Target, a bacterial nuclear transport factor 2 family protein: MNTNENNNALVIAKAYFEAMANKDIEKLMTLVSDKVTTTSPLGNLEGRESFQNFAEGFARMINKLTLITAFGDNKEAVIVYHSNTIPVPDATVAEYIVVEDNKISSVQVIYDGTPFAAYAATQSKH

Starting antibody Fv, numbered sequentially along each chain: VH: QVQLLESGGKLVKPGGSLRLSCAASGFKGPTPESIWIRQAPGKGLEWISYISKKSSSKIYADSLMGRFTISRDNAKNSLYLQMNSLRTEDTAVYYCARPGLDGKKDEDDDDEFAHWGQGTLVTVSS VL: DIVMTQSPLSLPVTPGEPASISCRSSQSLLFLFFFLGLEWYLQKPGQSPQLLIYLLPERGSGVPDRFSGSGSGTDFTLKISRVEAEDAGVYYCMQFLRGKYTFGGGTKVEIK

Structure prediction before any mutation:
Amino acid sequence: MNTNENNNALVIAKAYFEAMANKDIEKLMTLVSDKVTTTSPLGNLEGRESFQNFAEGFARMINKLTLITAFGDNKEAVIVYHSNTIPVPDATVAEYIVVEDNKISSVQVIYDGTPFAAYAATQSKH
Amino acid sequence: QVQLLESGGKLVKPGGSLRLSCAASGFKGPTPESIWIRQAPGKGLEWISYISKKSSSKIYADSLMGRFTISRDNAKNSLYLQMNSLRTEDTAVYYCARPGLDGKKDEDDDDEFAHWGQGTLVTVSS
Amino acid sequence: DIVMTQSPLSLPVTPGEPASISCRSSQSLLFLFFFLGLEWYLQKPGQSPQLLIYLLPERGSGVPDRFSGSGSGTDFTLKISRVEAEDAGVYYCMQFLRGKYTFGGGTKVEIK
């Protein structure tokens, strides 16, 4: 069967993006491994529980995510999307996603963190 | 007009059972995640349980696990709390609620703010 | 589980004067990008709780700008720049980020 299982990581990464964009945290958690790791400009997450806590919080802040493009093969993928969130209405985000045993094992989030850090600074006030 | 309306609160003897209902009206789309919260007379707010959009995740406050069961009927847009083995400490006003904003900025039809019902009084007394 | 501790428990205030309410979490609520998961509610006498602050510093719909929220990590503050008679009631902080929802014990604001 030549057509099955090709680009498995790409298929999973697109499902990951769609679940996040629809704020479907239950679906999203079916796609990640128990040992999922996440790295980003502003911090890192280790494990499924930390990922779920972040995803639940992030979903409350999403106005709209719009996929720009996605590429990948059986093992890894990159998604690029526009992010409109309450703190930062206009951001471009890339995520490098690695898949092992049909589950996302690592995510590297790549974006300009300066506007997010500026928003976080407004939260600190006497 | 969006509304949450609790019903079923009444006087029950210790060891008894009671089922609370929460009817939602005026909301668009599928029933979102929902929670039960209670307030004993003269006391503060206490979270009881949570149910996810698809009802696949149900979470209970540790002190109440095993006695209370949250459920939902999406066709009726209704949330339920089954309370068993009631104790005098369970005397409270019970609120159903939908958590805070989901990030939407649509001013016309979507209600982006947390919604609470008016509460239903459960009294557990000999 | 996370414990949310509010102070003061009771706050008598003269109309027109400022008020400040403190909320402290037993664990940091700061996460990956910025602070997540702390809200402020007001319960006026005889009413259901109503949202004041849903994401620091964001106010809920129709909430006057005399209310402002701030905080970092474990320490959070709700300020009322000039208290009005309609502000009387019990104020609660609530976290939802670290698993289960948790309310603070409440701060009763009384108008003198």

The structures here are computed rather than measured, so every effect on binding is a prediction.

## Trial 1

What does VH S52F/S57V with VL F35W do to the starting template?

Prediction: Predicted affinity decreases. In CDR-H2, S52 hydrogen-bonds to target E26 and S57 grazes it, while F35 in CDR-L1 rests against target Q123. The variant cannot be placed reliably. Losing a hydroxyl beside a carboxylate may hurt, but no edit is isolated.

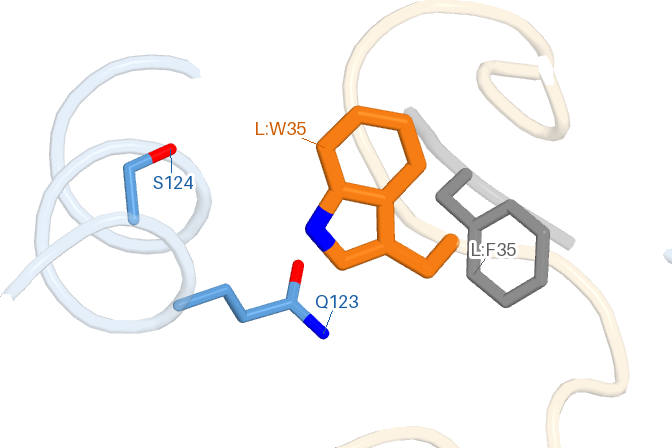
VL F35W near target Q123 and S124, with the old side chain gray, the new one orange and target residues blue. These views use one predicted model apiece and draw its polar contacts as dashes; the discussion ignores those that don't recur across predictions.

## Trial 2

How does VH S56R/G103A with VL F96L fare?

Prediction: Predicted affinity is about unchanged, and the template stays. VH R56 replaces serine's hydrogen bond to target E26 with a backbone one, and A103 in CDR-H3 meets target N63 and I86. VL L96 in CDR-L3 keeps contact with target R60, adding a backbone hydrogen bond. VH K54 loses target E26, perhaps offsetting these additions.

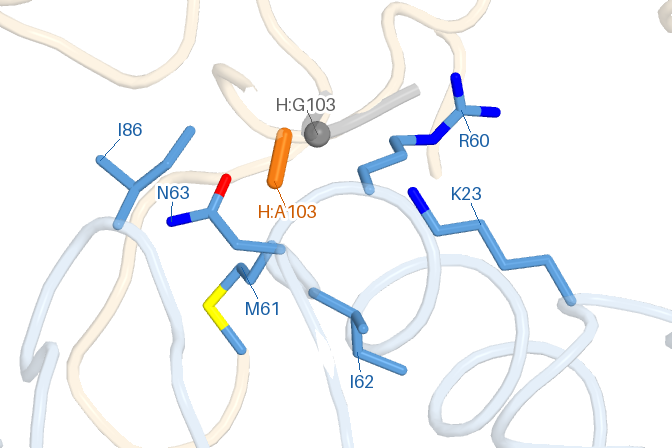
VH G103A near target K23, R60, N63 and I86.

## Trial 3

What follows from VH D102L with VL L36M/F96L?

Prediction: It comes out behind in the prediction. In the template, VH D102 makes a backbone hydrogen bond with target K23, and VL L36 and F96 lie against target M61 and R60, respectively. No trustworthy pose emerges. Since F96L was tolerated in trial 2, the other edits are likelier causes.

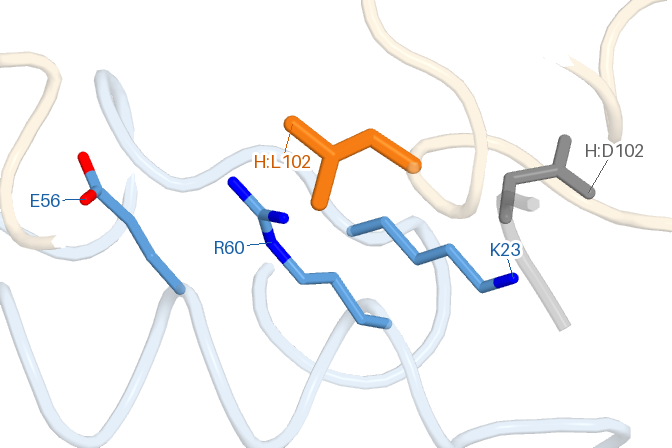
VH D102L near target K23, E56 and R60.

## Trial 4

What about VH P99Y with VL L32N/G99Q?

Prediction: This is a predicted loss. VL L32 covers target G43, L45 and F54, a nonpolar patch that should suit asparagine poorly. VH P99 and VL G99 only brush target R60 and N53, although replacing proline or glycine can reshape a loop. The variant's placement is too uncertain to separate these explanations.

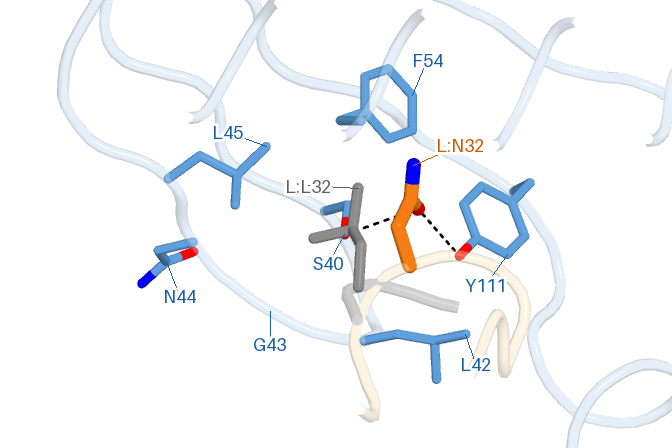
VL L32N near target G43, L45 and F54.

## Trial 5

What does VL F34D do alone?

Prediction: Predicted affinity falls. This CDR-L1 phenylalanine sits among target M61, P87, F116 and Y119, and aspartate yields no dependable pose. A carboxylate would probably shed water here without finding a compensating charge.

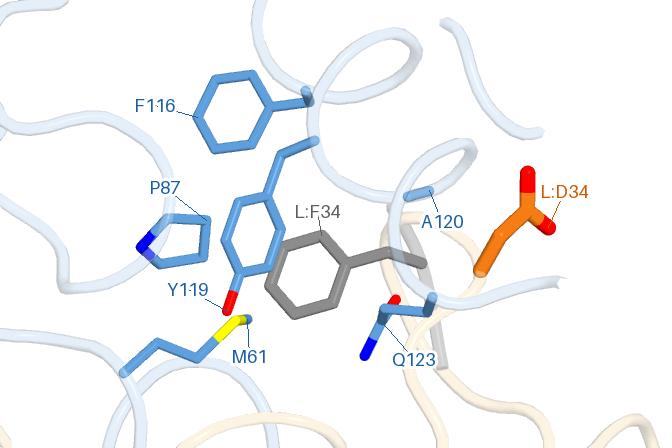
VL F34D near target M61, P87, F116 and Y119.

## Trial 6

How does VH K54R with VL F34L/F96T compare?

Prediction: It comes out ahead in the prediction and becomes the template. VH R54 keeps lysine's contacts with target E26 and adds a salt bridge to target D24. VL T96 replaces ring contact with hydrogen bonds to target R60. VL L34 leaves the target's aromatic residues but touches its M61 and A120, suggesting that a nonpolar side chain here need not be a ring. The gain belongs to the combination.

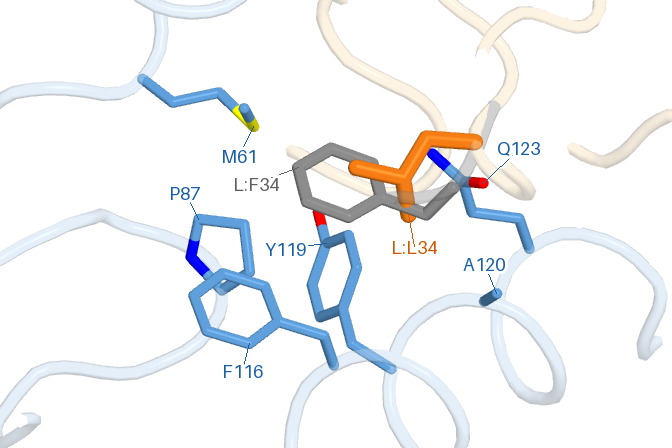
VL F34L near target M61, F116, Y119 and A120.

## Trial 7

What is the effect of VH S57R?

Prediction: Predicted affinity increases, and the template takes this edit. Serine only skims target E26, whereas the longer, positive arginine forms a salt bridge with target E56. That pairing plausibly outweighs the loss of VH K53's hydrogen bonds to the target backbone and of VL L32's contact with target L45.

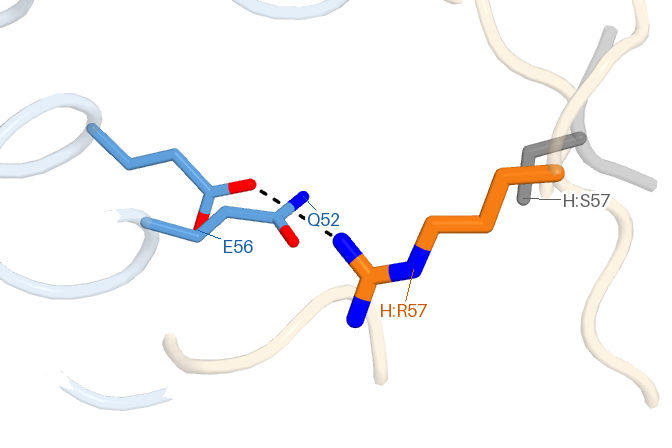
VH S57R near target Q52 and E56.

## Trial 8

What happens with VL F31N/E58A?

Prediction: The result is a predicted loss. F31 in CDR-L1 leans on target N53 and F54, while E58 in CDR-L2 touches target I86 and hydrogen-bonds to target Y119. Neither smaller replacement holds a lasting contact. The pose moves and VL L32 and F33 leave target L42, so one or both original side chains may help seat VL.

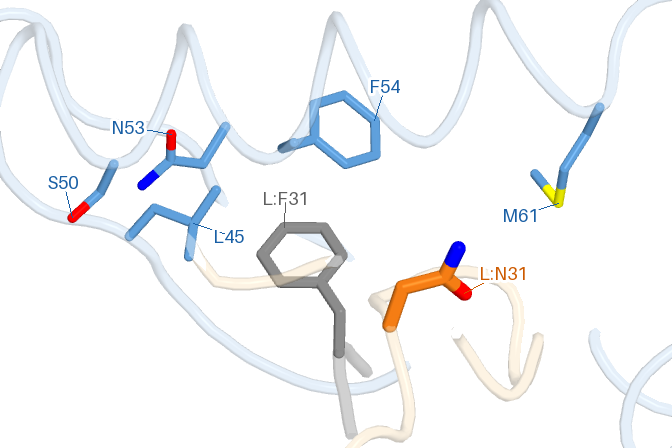
VL F31N near target L45, N53 and F54.

## Trial 9

Does VH D102G with VL P57A change anything?

Prediction: There is little predicted change, so the template stands. Glycine gives up VH D102's salt bridge to target K23, and alanine gives up VL P57's contact with target Y119. Both interactions appear dispensable, perhaps because exposed contacts contribute little.

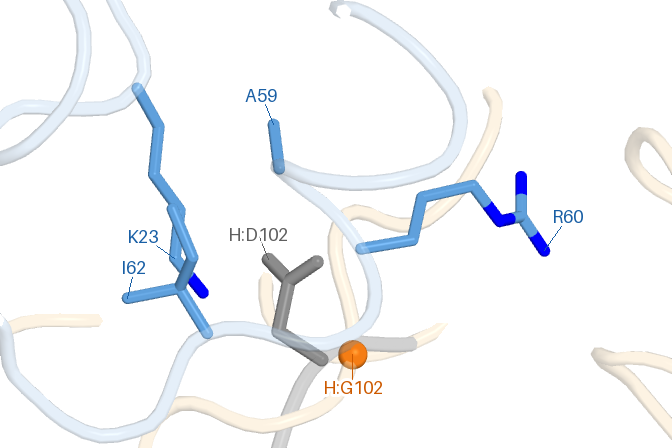
VH D102G near target K23 and R60.

## Trial 10

Where does VH R54T/D102T with VL T96E land?

Prediction: It lands behind the template in the prediction. VH T54 hydrogen-bonds to target E26 but loses the salt bridge to target D24, which VH K53 takes up. VH T102 trades a salt bridge for hydrogen bonds to target K23 and the I62 backbone. VL E96 turns hydrogen bonding with target R60 into a salt bridge. VH S56 loses some hold on target E26, but these mixed exchanges do not clearly explain the loss.

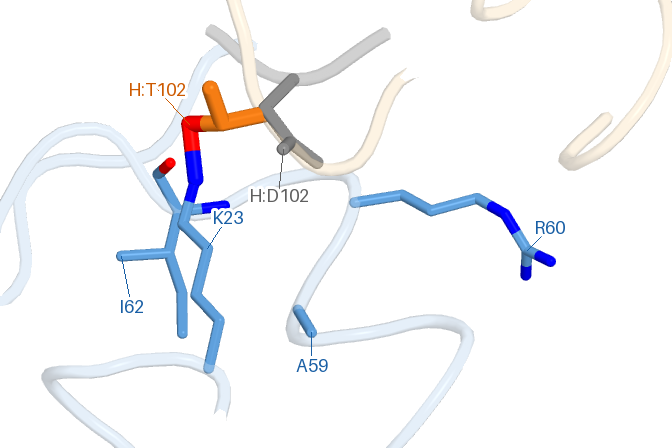
VH D102T near target K23, R60 and I62.

## Trial 11

What comes of VH P99D with VL F33I?

Prediction: A predicted gain makes this the template. VH P99 has no persistent partner, but aspartate at this CDR-H3 position forms a salt bridge with target R60. VL I33 keeps phenylalanine's contact with target L42 and also reaches target F116, A117 and A120. Charge pairing and a better nonpolar fit could each contribute.

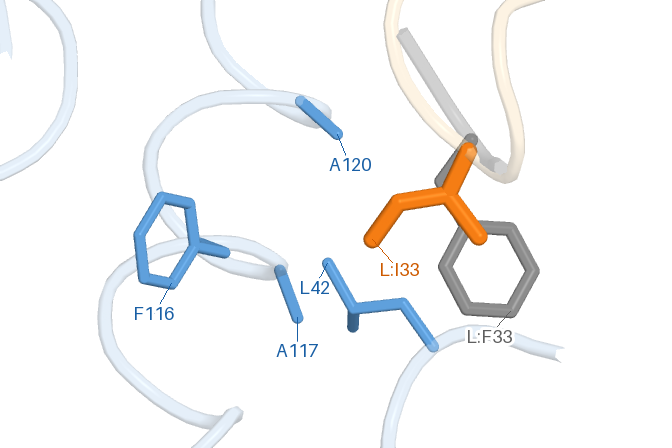
VL F33I near target L42, F116, A117 and A120.

## Trial 12

How does VL P57S/R98Q perform?

Prediction: Predicted affinity holds roughly level, and the template is kept. Position 57 moves its contact from target Y119 to Q123. In CDR-L3, glutamine exchanges arginine's salt bridge with target E49 for contact with target N53. That bridge seems expendable, although other contacts rearranging around target Q123 could mask a cost.

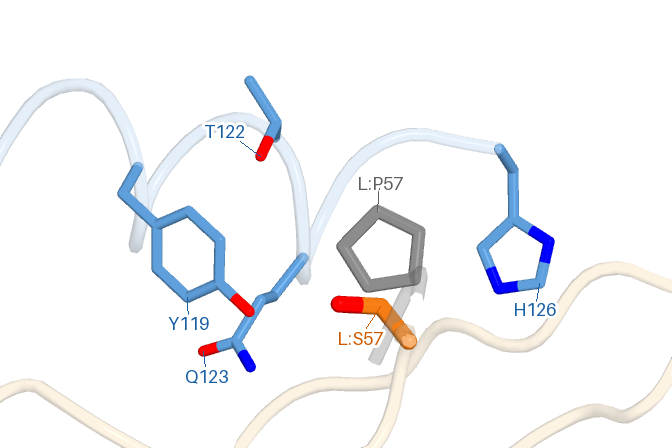
VL P57S near target Y119 and Q123.

## Trial 13

What does VL L34H/L36Q/L56R do?

Prediction: Predicted affinity decreases sharply. The template's L34, L36 and L56 lie against target A120, G57 and Q123, respectively, and the variant finds no reliable pose. Making these leucines polar or charged together probably disrupts a water-excluding surface. Histidine's presence in this loss fits the lesson of VL F34D, without confirming it.

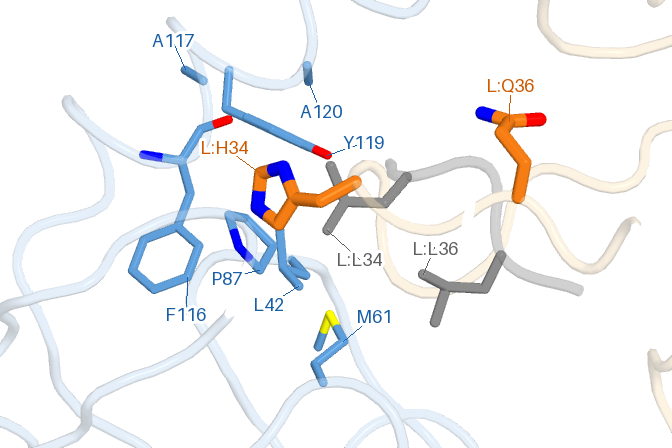
VL L34H/L36Q near target M61, F116, Y119 and A120.

## Trial 14

And VH S55R with VL L56S/R98N?

Prediction: This variant comes out behind in the prediction. VH S55 is marginally near target E26, and arginine finds no stable partner. VL S56 loses leucine's close contact and backbone hydrogen bond with target Q123, while VL N98 drops the bridge to target E49. Since trial 12 tolerated losing that bridge, L56S is a plausible cause.

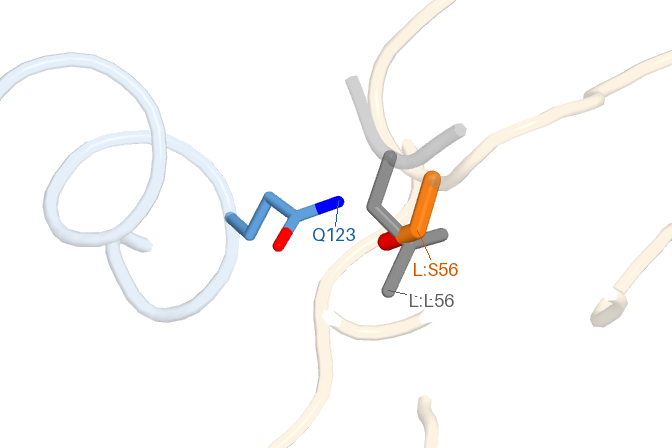
VL L56S near target Q123.

## Trial 15

What results from VH D102M/K104L with VL R98Q?

Prediction: Predicted affinity rises, and these edits join the template. VH D102 and K104 scarcely reach the target, whereas M102 settles against target A59 and R60, and L104 against target N22 and K23. The carbon stems of arginine and lysine can accommodate such nonpolar partners. Nearby, VH L101 and K105 gain hydrogen bonds to target K23 and N63. VL Q98 gives up the bridge to target E49 with no lasting replacement, so CDR-H3 is the likelier source of the gain.

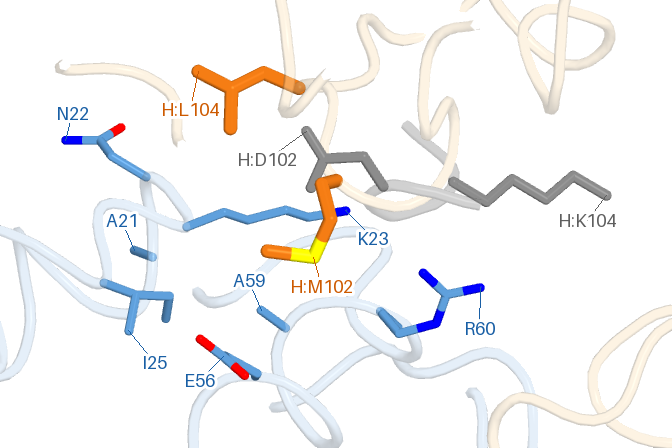
VH D102M/K104L near target N22, K23, A59 and R60, with the old binder overlaid on the new pose.

## The resulting design

The best design carries VH K54R/S57R/P99D/D102M/K104L and VL F33I/F34L/F96T/R98Q. It comes out far ahead of the start in the prediction, with a confidently modelled interface.

Final sequence: VH: QVQLLESGGKLVKPGGSLRLSCAASGFKGPTPESIWIRQAPGKGLEWISYISKRSSRKIYADSLMGRFTISRDNAKNSLYLQMNSLRTEDTAVYYCARDGLMGLKDEDDDDEFAHWGQGTLVTVSS VL: DIVMTQSPLSLPVTPGEPASISCRSSQSLLFLILFLGLEWYLQKPGQSPQLLIYLLPERGSGVPDRFSGSGSGTDFTLKISRVEAEDAGVYYCMQTLQGKYTFGGGTKVEIK

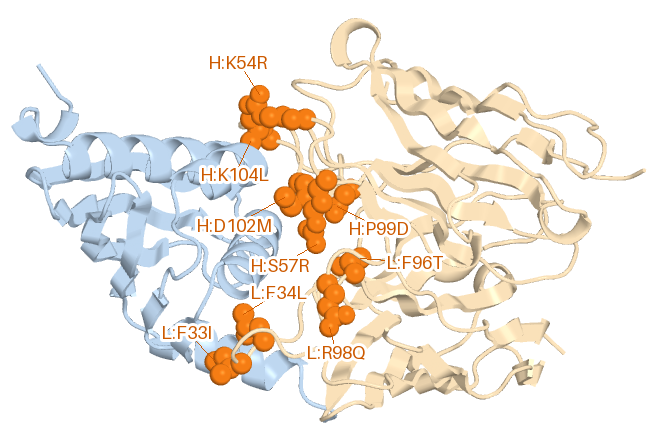
The final complex, with the target pale blue, the binder pale orange and side chains that differ from the start as orange spheres.

## What this target wants

On the VH side, the predictions favor complementary charges: arginines at 54 and 57 for target D24 and E56, and aspartate at 99 for target R60, which VL E39 also pairs with. VH S52, S56 and the CDR-H2 backbone hydrogen-bond to target E26. Methionine and leucine at VH 102 and 104 suit the surface around target K23 and R60, though leucine at 102 appears in a predicted loss.

On the VL side, they favor nonpolar side chains from 31 to 36, facing target L42, F54, M61 and A120, with isoleucine and leucine serving at 33 and 34. They also favor retaining VL L56 against target Q123 and VL E58 beside target Y119. VL 57 and 98 appear more tolerant.

The predictions argue against polar or charged replacements in the nonpolar CDR-L1 stretch, most directly aspartate at VL 34, and against adding charges that have no partner within reach. Only VL F34D and VH S57R were tried alone, so the other preferences are inferred from combinations.